# Tuning a minibinder against 4a-hydroxytetrahydrobiopterin dehydratase

The target was 4a-hydroxytetrahydrobiopterin dehydratase from a Marinimicrobia bacterium. The binding site covered a helix with exposed aromatic side chains, a neighbouring strand and several loops.

Target sequence, possibly one domain of the protein: MDCLCIGYSNNLAFLMFKDLDNWEYENNAISRTFEFSSYLSGVSFLTKVASLADELNHHPDMTLSWCKVHIVLTTHDSGDVTDKDVALAKLCDQHFKD

Starting 80-residue minibinder: QNMSDRKIRSLAAMHLKALRDFQRGGVRSPEARKAAREFLALVQDFIRELRAMRRKSAVRRKALRDAKRTARAIRRLLAQ

In silico complex, binder last:
């Protein structure tokens, strides 16, 4: 991809990420660990995120462990974070709070 | 707004990655030059926010130094 495509995508991602709390940028991806009071609450959350990902045709890496779900978002075609990643991260946050 | 050290590190890392991409690709086309100017504005906003923070941390100080260097580097690319 040329400089123009990277520049526009990165600039929009910067603006959207600026308002996104509790996510960390590392290794050209953003990630967050969500913690739950029970294992099955984590399963329920993971299932909801999977449904949203299918609707958006944009899928995170998700790891379910004891009362935790770890979500990693990046755009493989770009090799970095885009506005699609940040948009889904915001939806994850919204569904975590009820 | 109060940015956490985690948020500062993340934004700084994104800015450094973008700078490297502009340095590799150059800013010769009108479209690339426009994107670089928009990026410079975002970096300048970040500098302003860091300067306005009352909390002094090592993460803030490093991010401010790096952001100032990034802004200068983008300006040099745009001047060519």
């Amino acid at each position: 991809m040329d400089c123009l495509c990277i520049g526009y995508s990165n600039n929009l991602a910067f603006l959207m990420f600026k308002d996104l709390d509790n996510w960390e940028y590392e290794n050209n991806a953003i990630s967050r660990t969500f913690e739950f009071s029970s294992y099955l609450s984590g399963v329920s959350f993971l299932t909801k995120v999977a449904s949203l990902a299918d609707e958006l045709n944009h899928h995170p890496d998700m790891t379910l462990s004891w009362c935790k779900v770890h979500i990693v978002l990046t755009t493989h075609d770009s090799g970095d974070v885009t506005d699609k990643d940040v948009a889904l991260a915001k939806l994850c946050d919204q569904h975590f709070k009820d | 707004q109060n940015m956490s050290d985690r948020k500062i590190r993340s934004l700084a890392a994104m800015h450094l990655k973008a700078l490297r991409d502009f340095q590799r690709g150059g800013v010769r086309s009108p479209e690339a030059r426009k994107a670089a100017r928009e990026f410079l504005a975002l970096v300048q906003d970040f500098i302003r926010e860091l300067r306005a923070m009352r909390r002094k941390s090592a993460v803030r100080r490093k991010a401010l130094r790096d952001a100032k260097r990034t802004a200068r580097a983008i300006r040099r690319l745009l001047a060519q």

The binder's first helix lay across target F14, F17 and Y25, while its second met target N11, L15 and K18. All structures and outcomes here were computed, and none was checked by experiment. Each step mutated the working design, meaning the best one found up to that point.

## Step 1: R6Q/E38Y

With R6Q/E38Y, the modelled interface deteriorated sharply. In the binder's first helix, R6 had rested against target E24, and in the second, E38 had grazed target Y8 and N11. The variant could not be placed reliably on the target, and neither mutation could be singled out as the cause. Both were dropped.

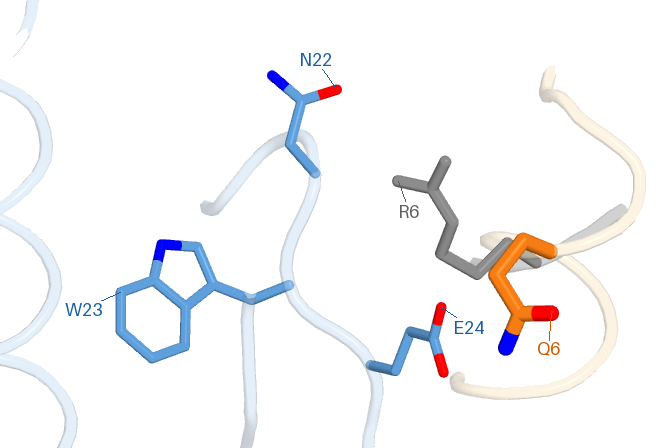
R6Q near target N22, W23 and E24, with the old side chain in gray, the new one in orange and target residues in blue. Each close-up shows one of several predicted models, with close polar atoms joined by dashes; the text counts only contacts that most of the models share.

## Step 2: R6N

R6N scored about level with the working design and was not kept. Asparagine hydrogen-bonded to target E24 where arginine had packed against it. Elsewhere, binder F22 reached target I6, while binder A35 left target Y8. A long, positive side chain was apparently not essential here.

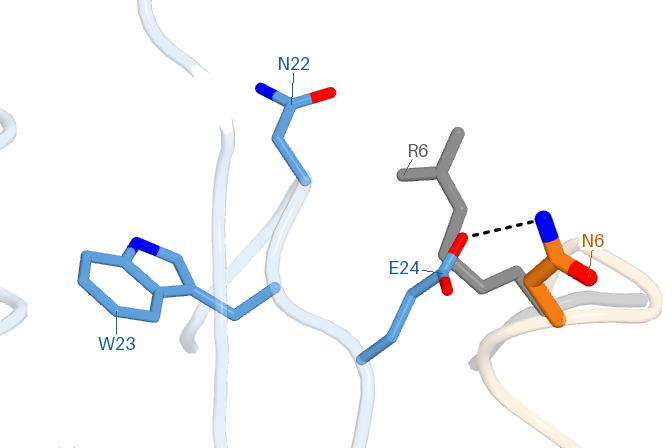
R6N beside target N22, W23 and E24.

## Step 3: K7R/M14Q

The K7R/M14Q variant was expected to be a weaker binder and was set aside. Binder K7 had hydrogen-bonded to the backbone of target F17, K18 and L20, and binder M14 had nestled among target A13, F14, F17 and Y25. No dependable arrangement emerged afterwards. A polar amide may suit that greasy patch poorly, though the bulkier tip of arginine could also have mattered.

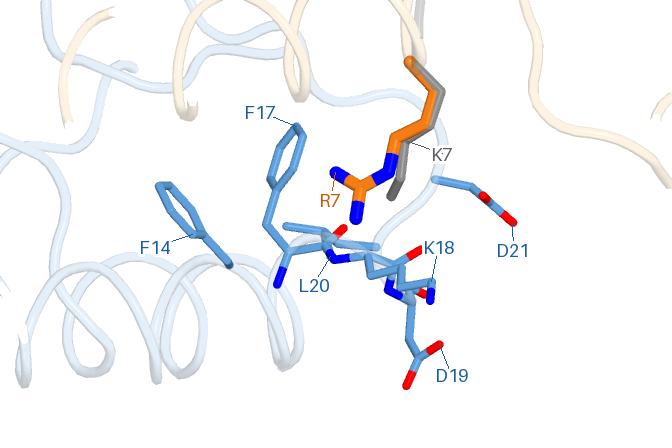
K7R, overlaid on the earlier design's pose, near target F17, K18 and L20.

## Step 4: H15Q/A18I

H15Q/A18I scored far below the working design and was discarded. Both original first-helix residues had leaned on target F14, and the variant's position on the target was uncertain. Losing the histidine ring or crowding the phenylalanine with a branched isoleucine could each have contributed.

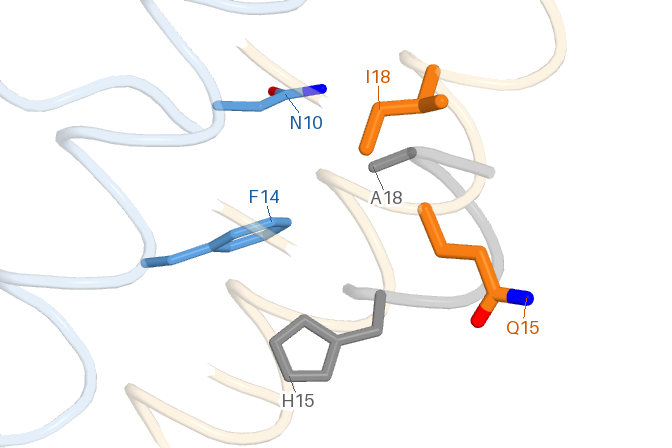
H15Q and A18I with target N10 and F14.

## Step 5: K7P

The modelled interface deteriorated with K7P, so lysine stayed. The variant had no trustworthy placement, but chemistry suggests an explanation. Proline cannot donate the hydrogen bonds that lysine made to the backbone of target F17, K18 and L20, and it can also distort a helix.

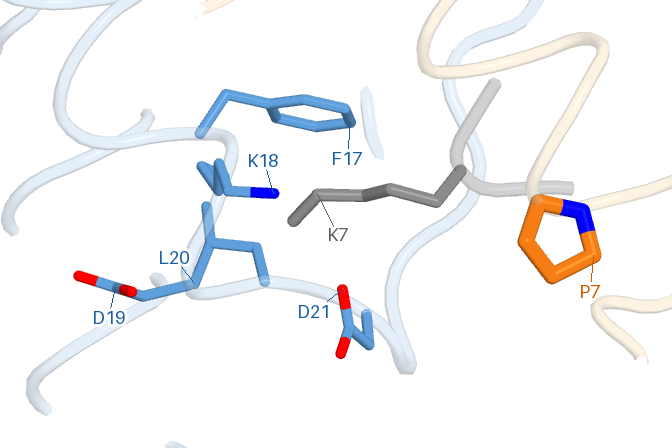
K7P next to the target stretch from F17 to D21.

## Step 6: F39L

F39L, in the second helix, left the modelled interface about as good as before and was not adopted. Leucine lay against target F14 as phenylalanine had, although binder M14 lost touch with target A13. That packing seemed not to need an aromatic ring on the binder's side.

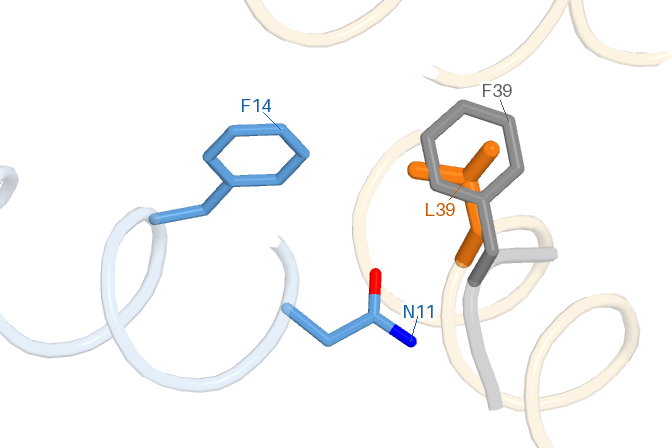
F39L beside target N11 and F14.

## Step 7: A18S/T70I

With A18S/T70I, the modelled interface improved, and the pair entered the working design. Binder A18 had packed against target F14, whereas serine only brushed target N10. Binder position 70, in the third helix, made no lasting target contact before or after.

Nearby, binder L11 gained contact with target F14 as binder F39 lost it, and binder K17 reached target N28. This repacking may have helped, but neither mutation was tested alone, so the credit belongs to the pair.

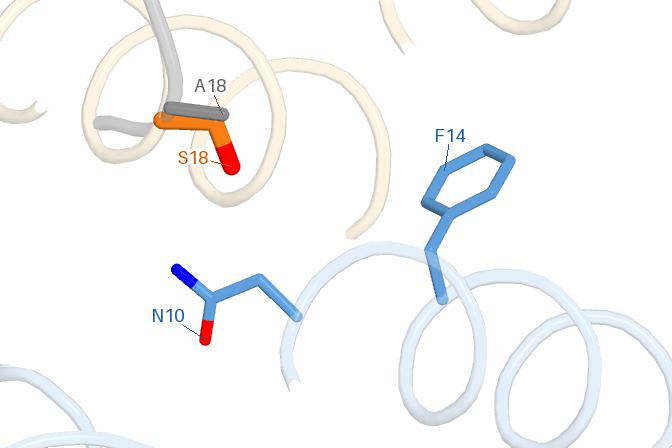
A18S near target N10 and F14.

## Step 8: K17M

K17M scored much the same as the working design, which kept its lysine. Methionine gave up a salt bridge to target D80 and contact with target N28, settling against target Y25 instead. Binder D21 also gained a hydrogen bond to target N10. The gains may have roughly offset the losses.

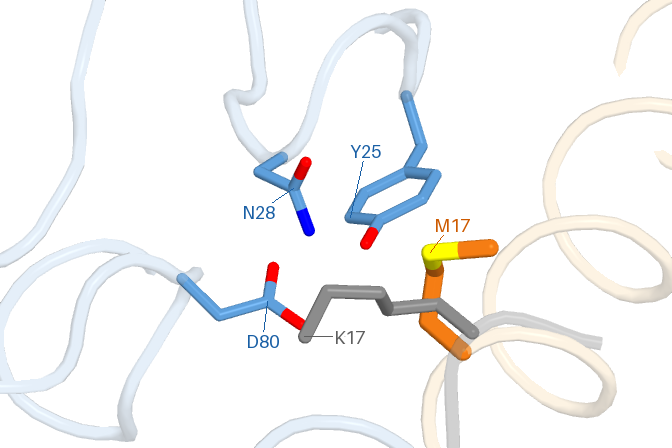
K17M among target Y25, N28 and D80.

## Step 9: D45E

D45E was expected to give a stronger binder and was carried forward. The aspartate, in the second helix, had made no consistent target contact, while the longer glutamate just reached target K18. Binder D21 also picked up a hydrogen bond to target N10. Bringing a negative charge nearer the lysine plausibly helped, though the direct contact was marginal.

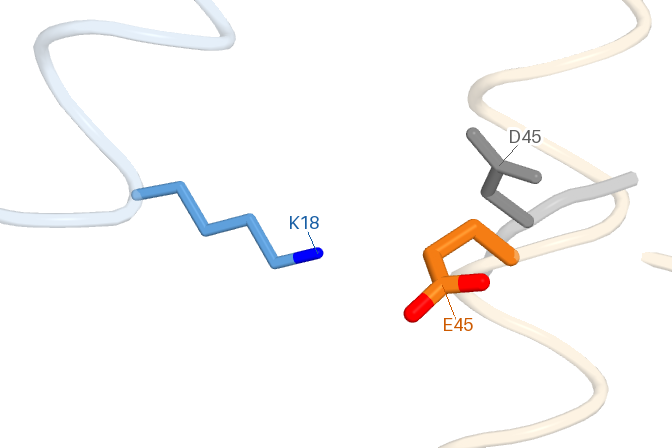
D45E and target K18.

## Step 10: R6H

R6H scored below the working design and was dropped. Histidine replaced arginine's packing against target E24 with a hydrogen bond. Asparagine had made the same exchange without a penalty, so the contacts do not explain this loss.

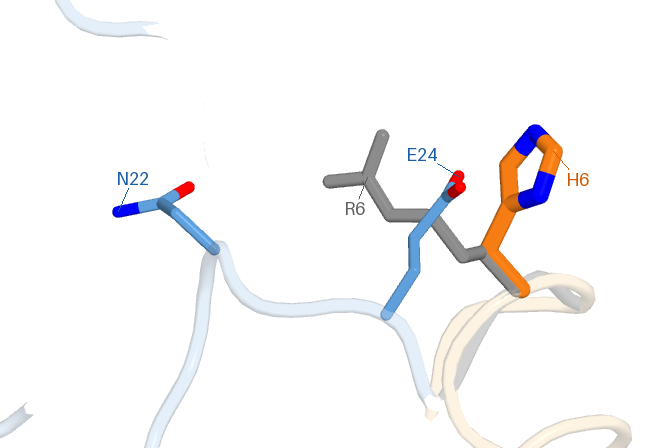
R6H near target N22 and E24.

## Step 11: L11W/S18N

Under L11W/S18N, the modelled interface deteriorated badly, and neither mutation was kept. Binder L11 had touched target F14, F17 and K18, but tryptophan retained only F17. The new asparagine lay against target F14, whereas serine had skimmed target N10.

The binder shifted, and despite some new contacts, its K7 lost hydrogen bonds to the backbone of target F17 and K18. Added bulk at either position may have pushed the first helix out of its seat.

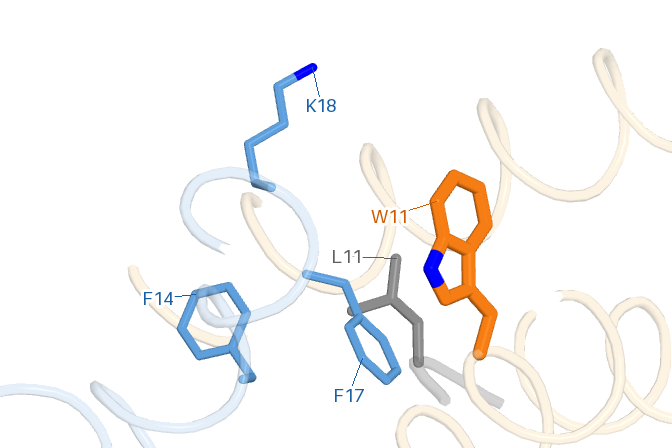
L11W with target F14, F17 and K18.

## Step 12: K17Y/G25I

K17Y/G25I was expected to make a much weaker binder and was rejected. Tyrosine lay against target Y25 and N28 but gave up the salt bridge to target D80. Isoleucine lost the faint contact that glycine had with target C3. Since K17M had shed the same bridge harmlessly, the tyrosine's bulk or the replacement of glycine seemed likelier causes.

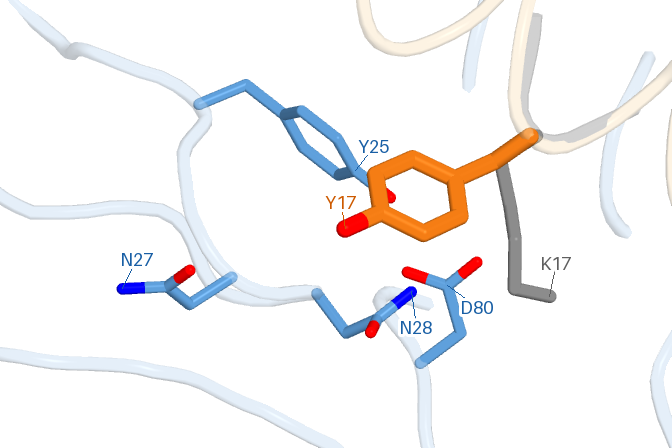
K17Y near target Y25, N27, N28 and D80.

## Step 13: F39R

F39R scored far above the working design and took its place. By this stage, the binder's phenylalanine had only a glancing contact with target N11. Arginine hydrogen-bonded to that residue and to the backbone of target N10, and it also packed against target F14. Binder D21 lost its own bond to target N10.

Arginine combines a long hydrocarbon stem with a tip rich in hydrogen-bond donors, which probably suited a spot where an aromatic ring adjoins polar groups.

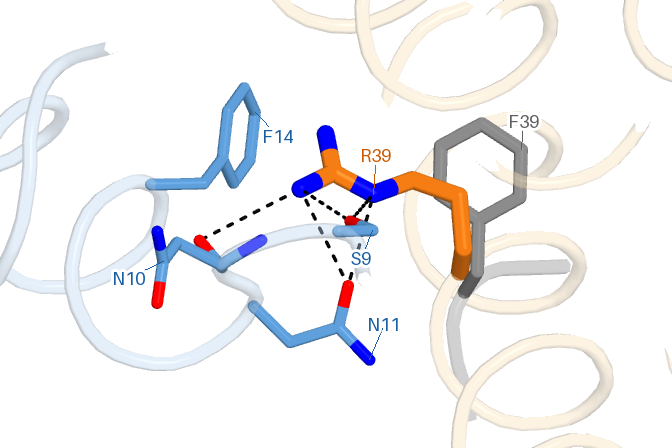
F39R beside target S9, N10, N11 and F14.

## Step 14: K17E/E38K

The modelled interface held roughly steady with K17E/E38K, and the pair was not retained. Glutamate kept contact with target N28 but placed a negative charge near target D80, where there had been a salt bridge. The new lysine packed against target N11 instead of hydrogen-bonding to it. Charge seemed to matter little at these positions, unless one reversal masked the other.

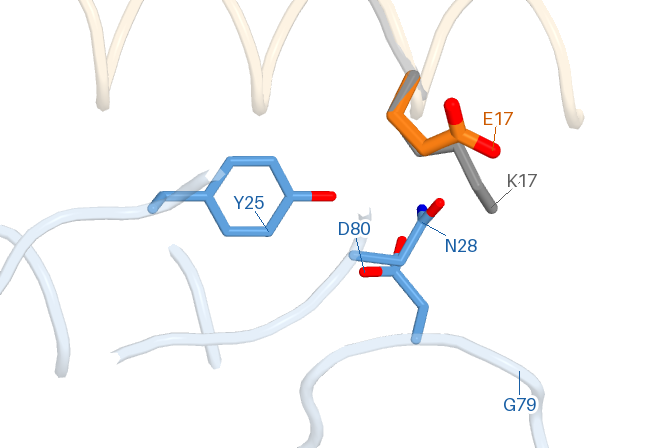
K17E among target Y25, N28, G79 and D80.

## Step 15: H15W

A far weaker binder was predicted for H15W, so histidine remained. Tryptophan still met target F14, but binder L11 lost contact with target K18. Binder A35 also lost its backbone hydrogen bond to target N11, and binder R39 its bond to the backbone of target N10. The larger ring may have kept its own contact at its neighbours' expense.

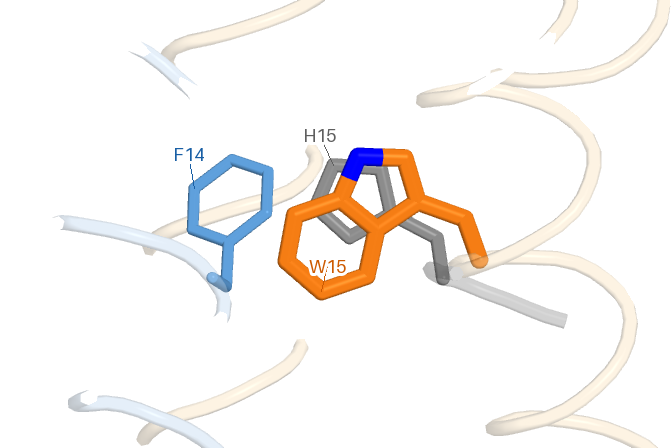
H15W next to target F14.

## Step 16: S10I

S10I made the modelled interface deteriorate steeply and was discarded. Isoleucine preserved the packing against target F17 and Y25 but had no hydroxyl to bond with the latter's backbone. Binder R6, A13 and K17 also lost their respective packing against target E24, Y25 and N28, although binder R6 and K7 found new polar partners. Serine's small size and hydrogen bond probably let the helix sit close to the target strand.

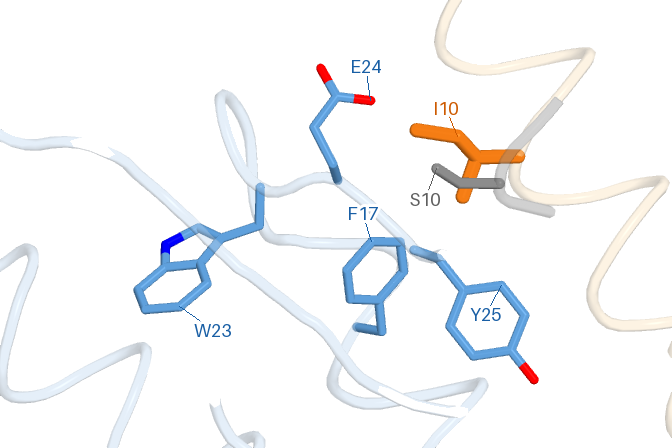
S10I with target F17, W23, E24 and Y25.

## Step 17: E49D

E49D scored on a par with the working design and was not taken up. Shortening this second-helix side chain reduced its salt bridge with target K18 to a passing contact. Binder E45, close to the same lysine, may have cushioned the loss.

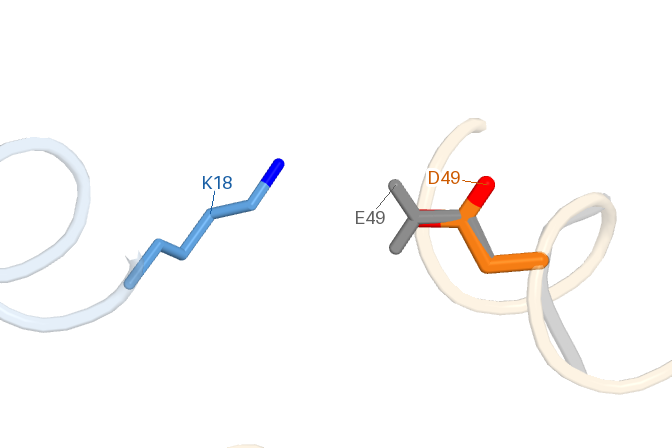
E49D and target K18.

## Step 18: R39Q

R39Q scored far below the working design, and arginine stayed. Glutamine only grazed target N11, losing the hydrogen bonds to target N10 and N11 along with the packing against target F14. Polarity alone appeared insufficient without arginine's reach or charged tip.

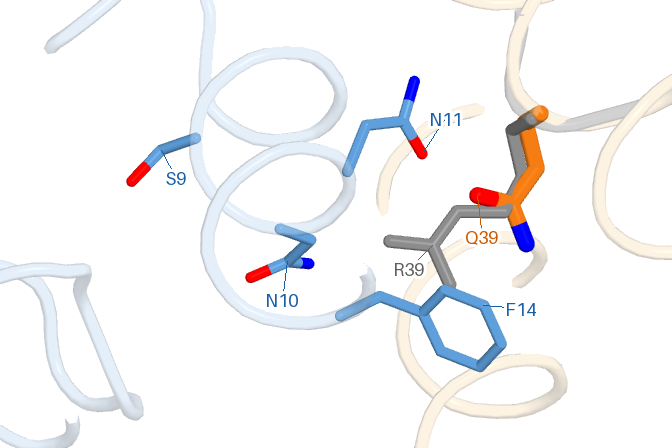
R39Q beside target S9, N10, N11 and F14.

## Step 19: D21K

D21K was expected to bind about as well as the working design and was left out. The first-helix aspartate had sat near the similarly charged target D80, and lysine turned that into a salt bridge. However, binder K17 lost its own bridge to that residue and hydrogen-bonded to target N28 instead. One lysine seemingly just took over from the other.

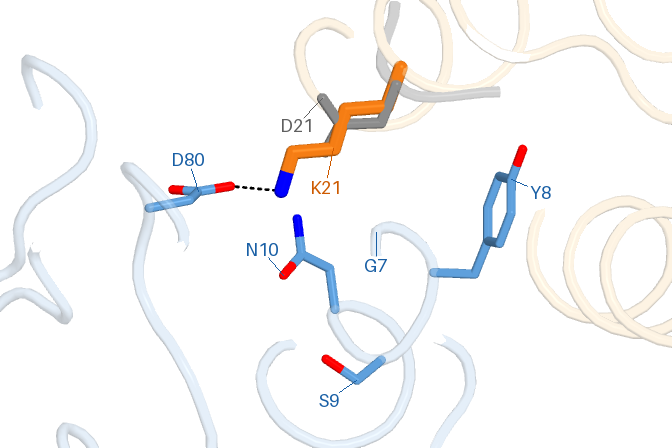
D21K near target G7, Y8, S9, N10 and D80.

## The final design: A18S/F39R/D45E/T70I

The best design combined A18S/T70I, D45E and F39R. It scored far above the starting design, and its interface was predicted with confidence.

Final sequence: QNMSDRKIRSLAAMHLKSLRDFQRGGVRSPEARKAARERLALVQEFIRELRAMRRKSAVRRKALRDAKRIARAIRRLLAQ

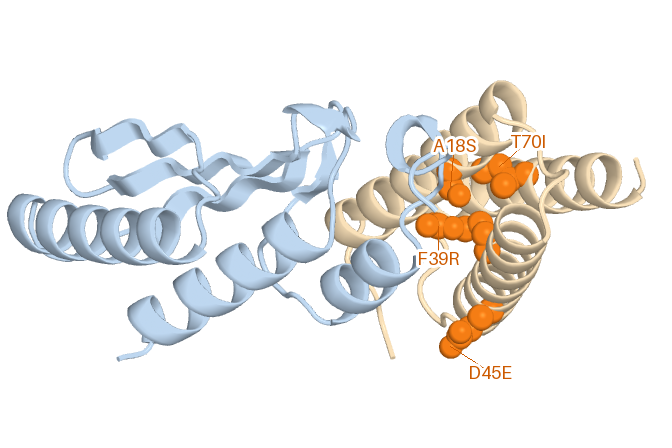
The final complex, with the target in pale blue, the binder in pale orange and side chains that differ from the start as orange spheres.

## What this target wants from a binder

The predictions favored a closely fitted first helix over target F14, F17 and Y25. Binder L11, A13, M14 and H15 covered these rings with small or medium, mostly nonpolar side chains. Beside them, hydrogen-bond donors gripped the target's backbone: a long lysine at binder position 7 and a small serine at position 10.

On the second helix, the clearest preference was for arginine at binder position 39, which engaged target N10, N11 and F14 together. Binder L42 added hydrophobic packing against target F14 and L15. Glutamate was favored over aspartate at binder position 45, and in the final model both it and binder E49 formed salt bridges with target K18. Serine at binder position 18 and isoleucine at 70 were supported only as a pair.

The models disfavored proline at binder position 7, isoleucine at 10, tryptophan at 15, glutamine at 39 and, for unclear reasons, histidine at 6. Paired mutations that added bulk or a polar amide over the aromatic patch also fared poorly, and rearranging charges around target D80 brought no gain. Overall, the predictions favored leaving the aromatic patch uncrowded, preserving hydrogen bonds to the target's backbone, and reaching the polar groups on either side with long side chains.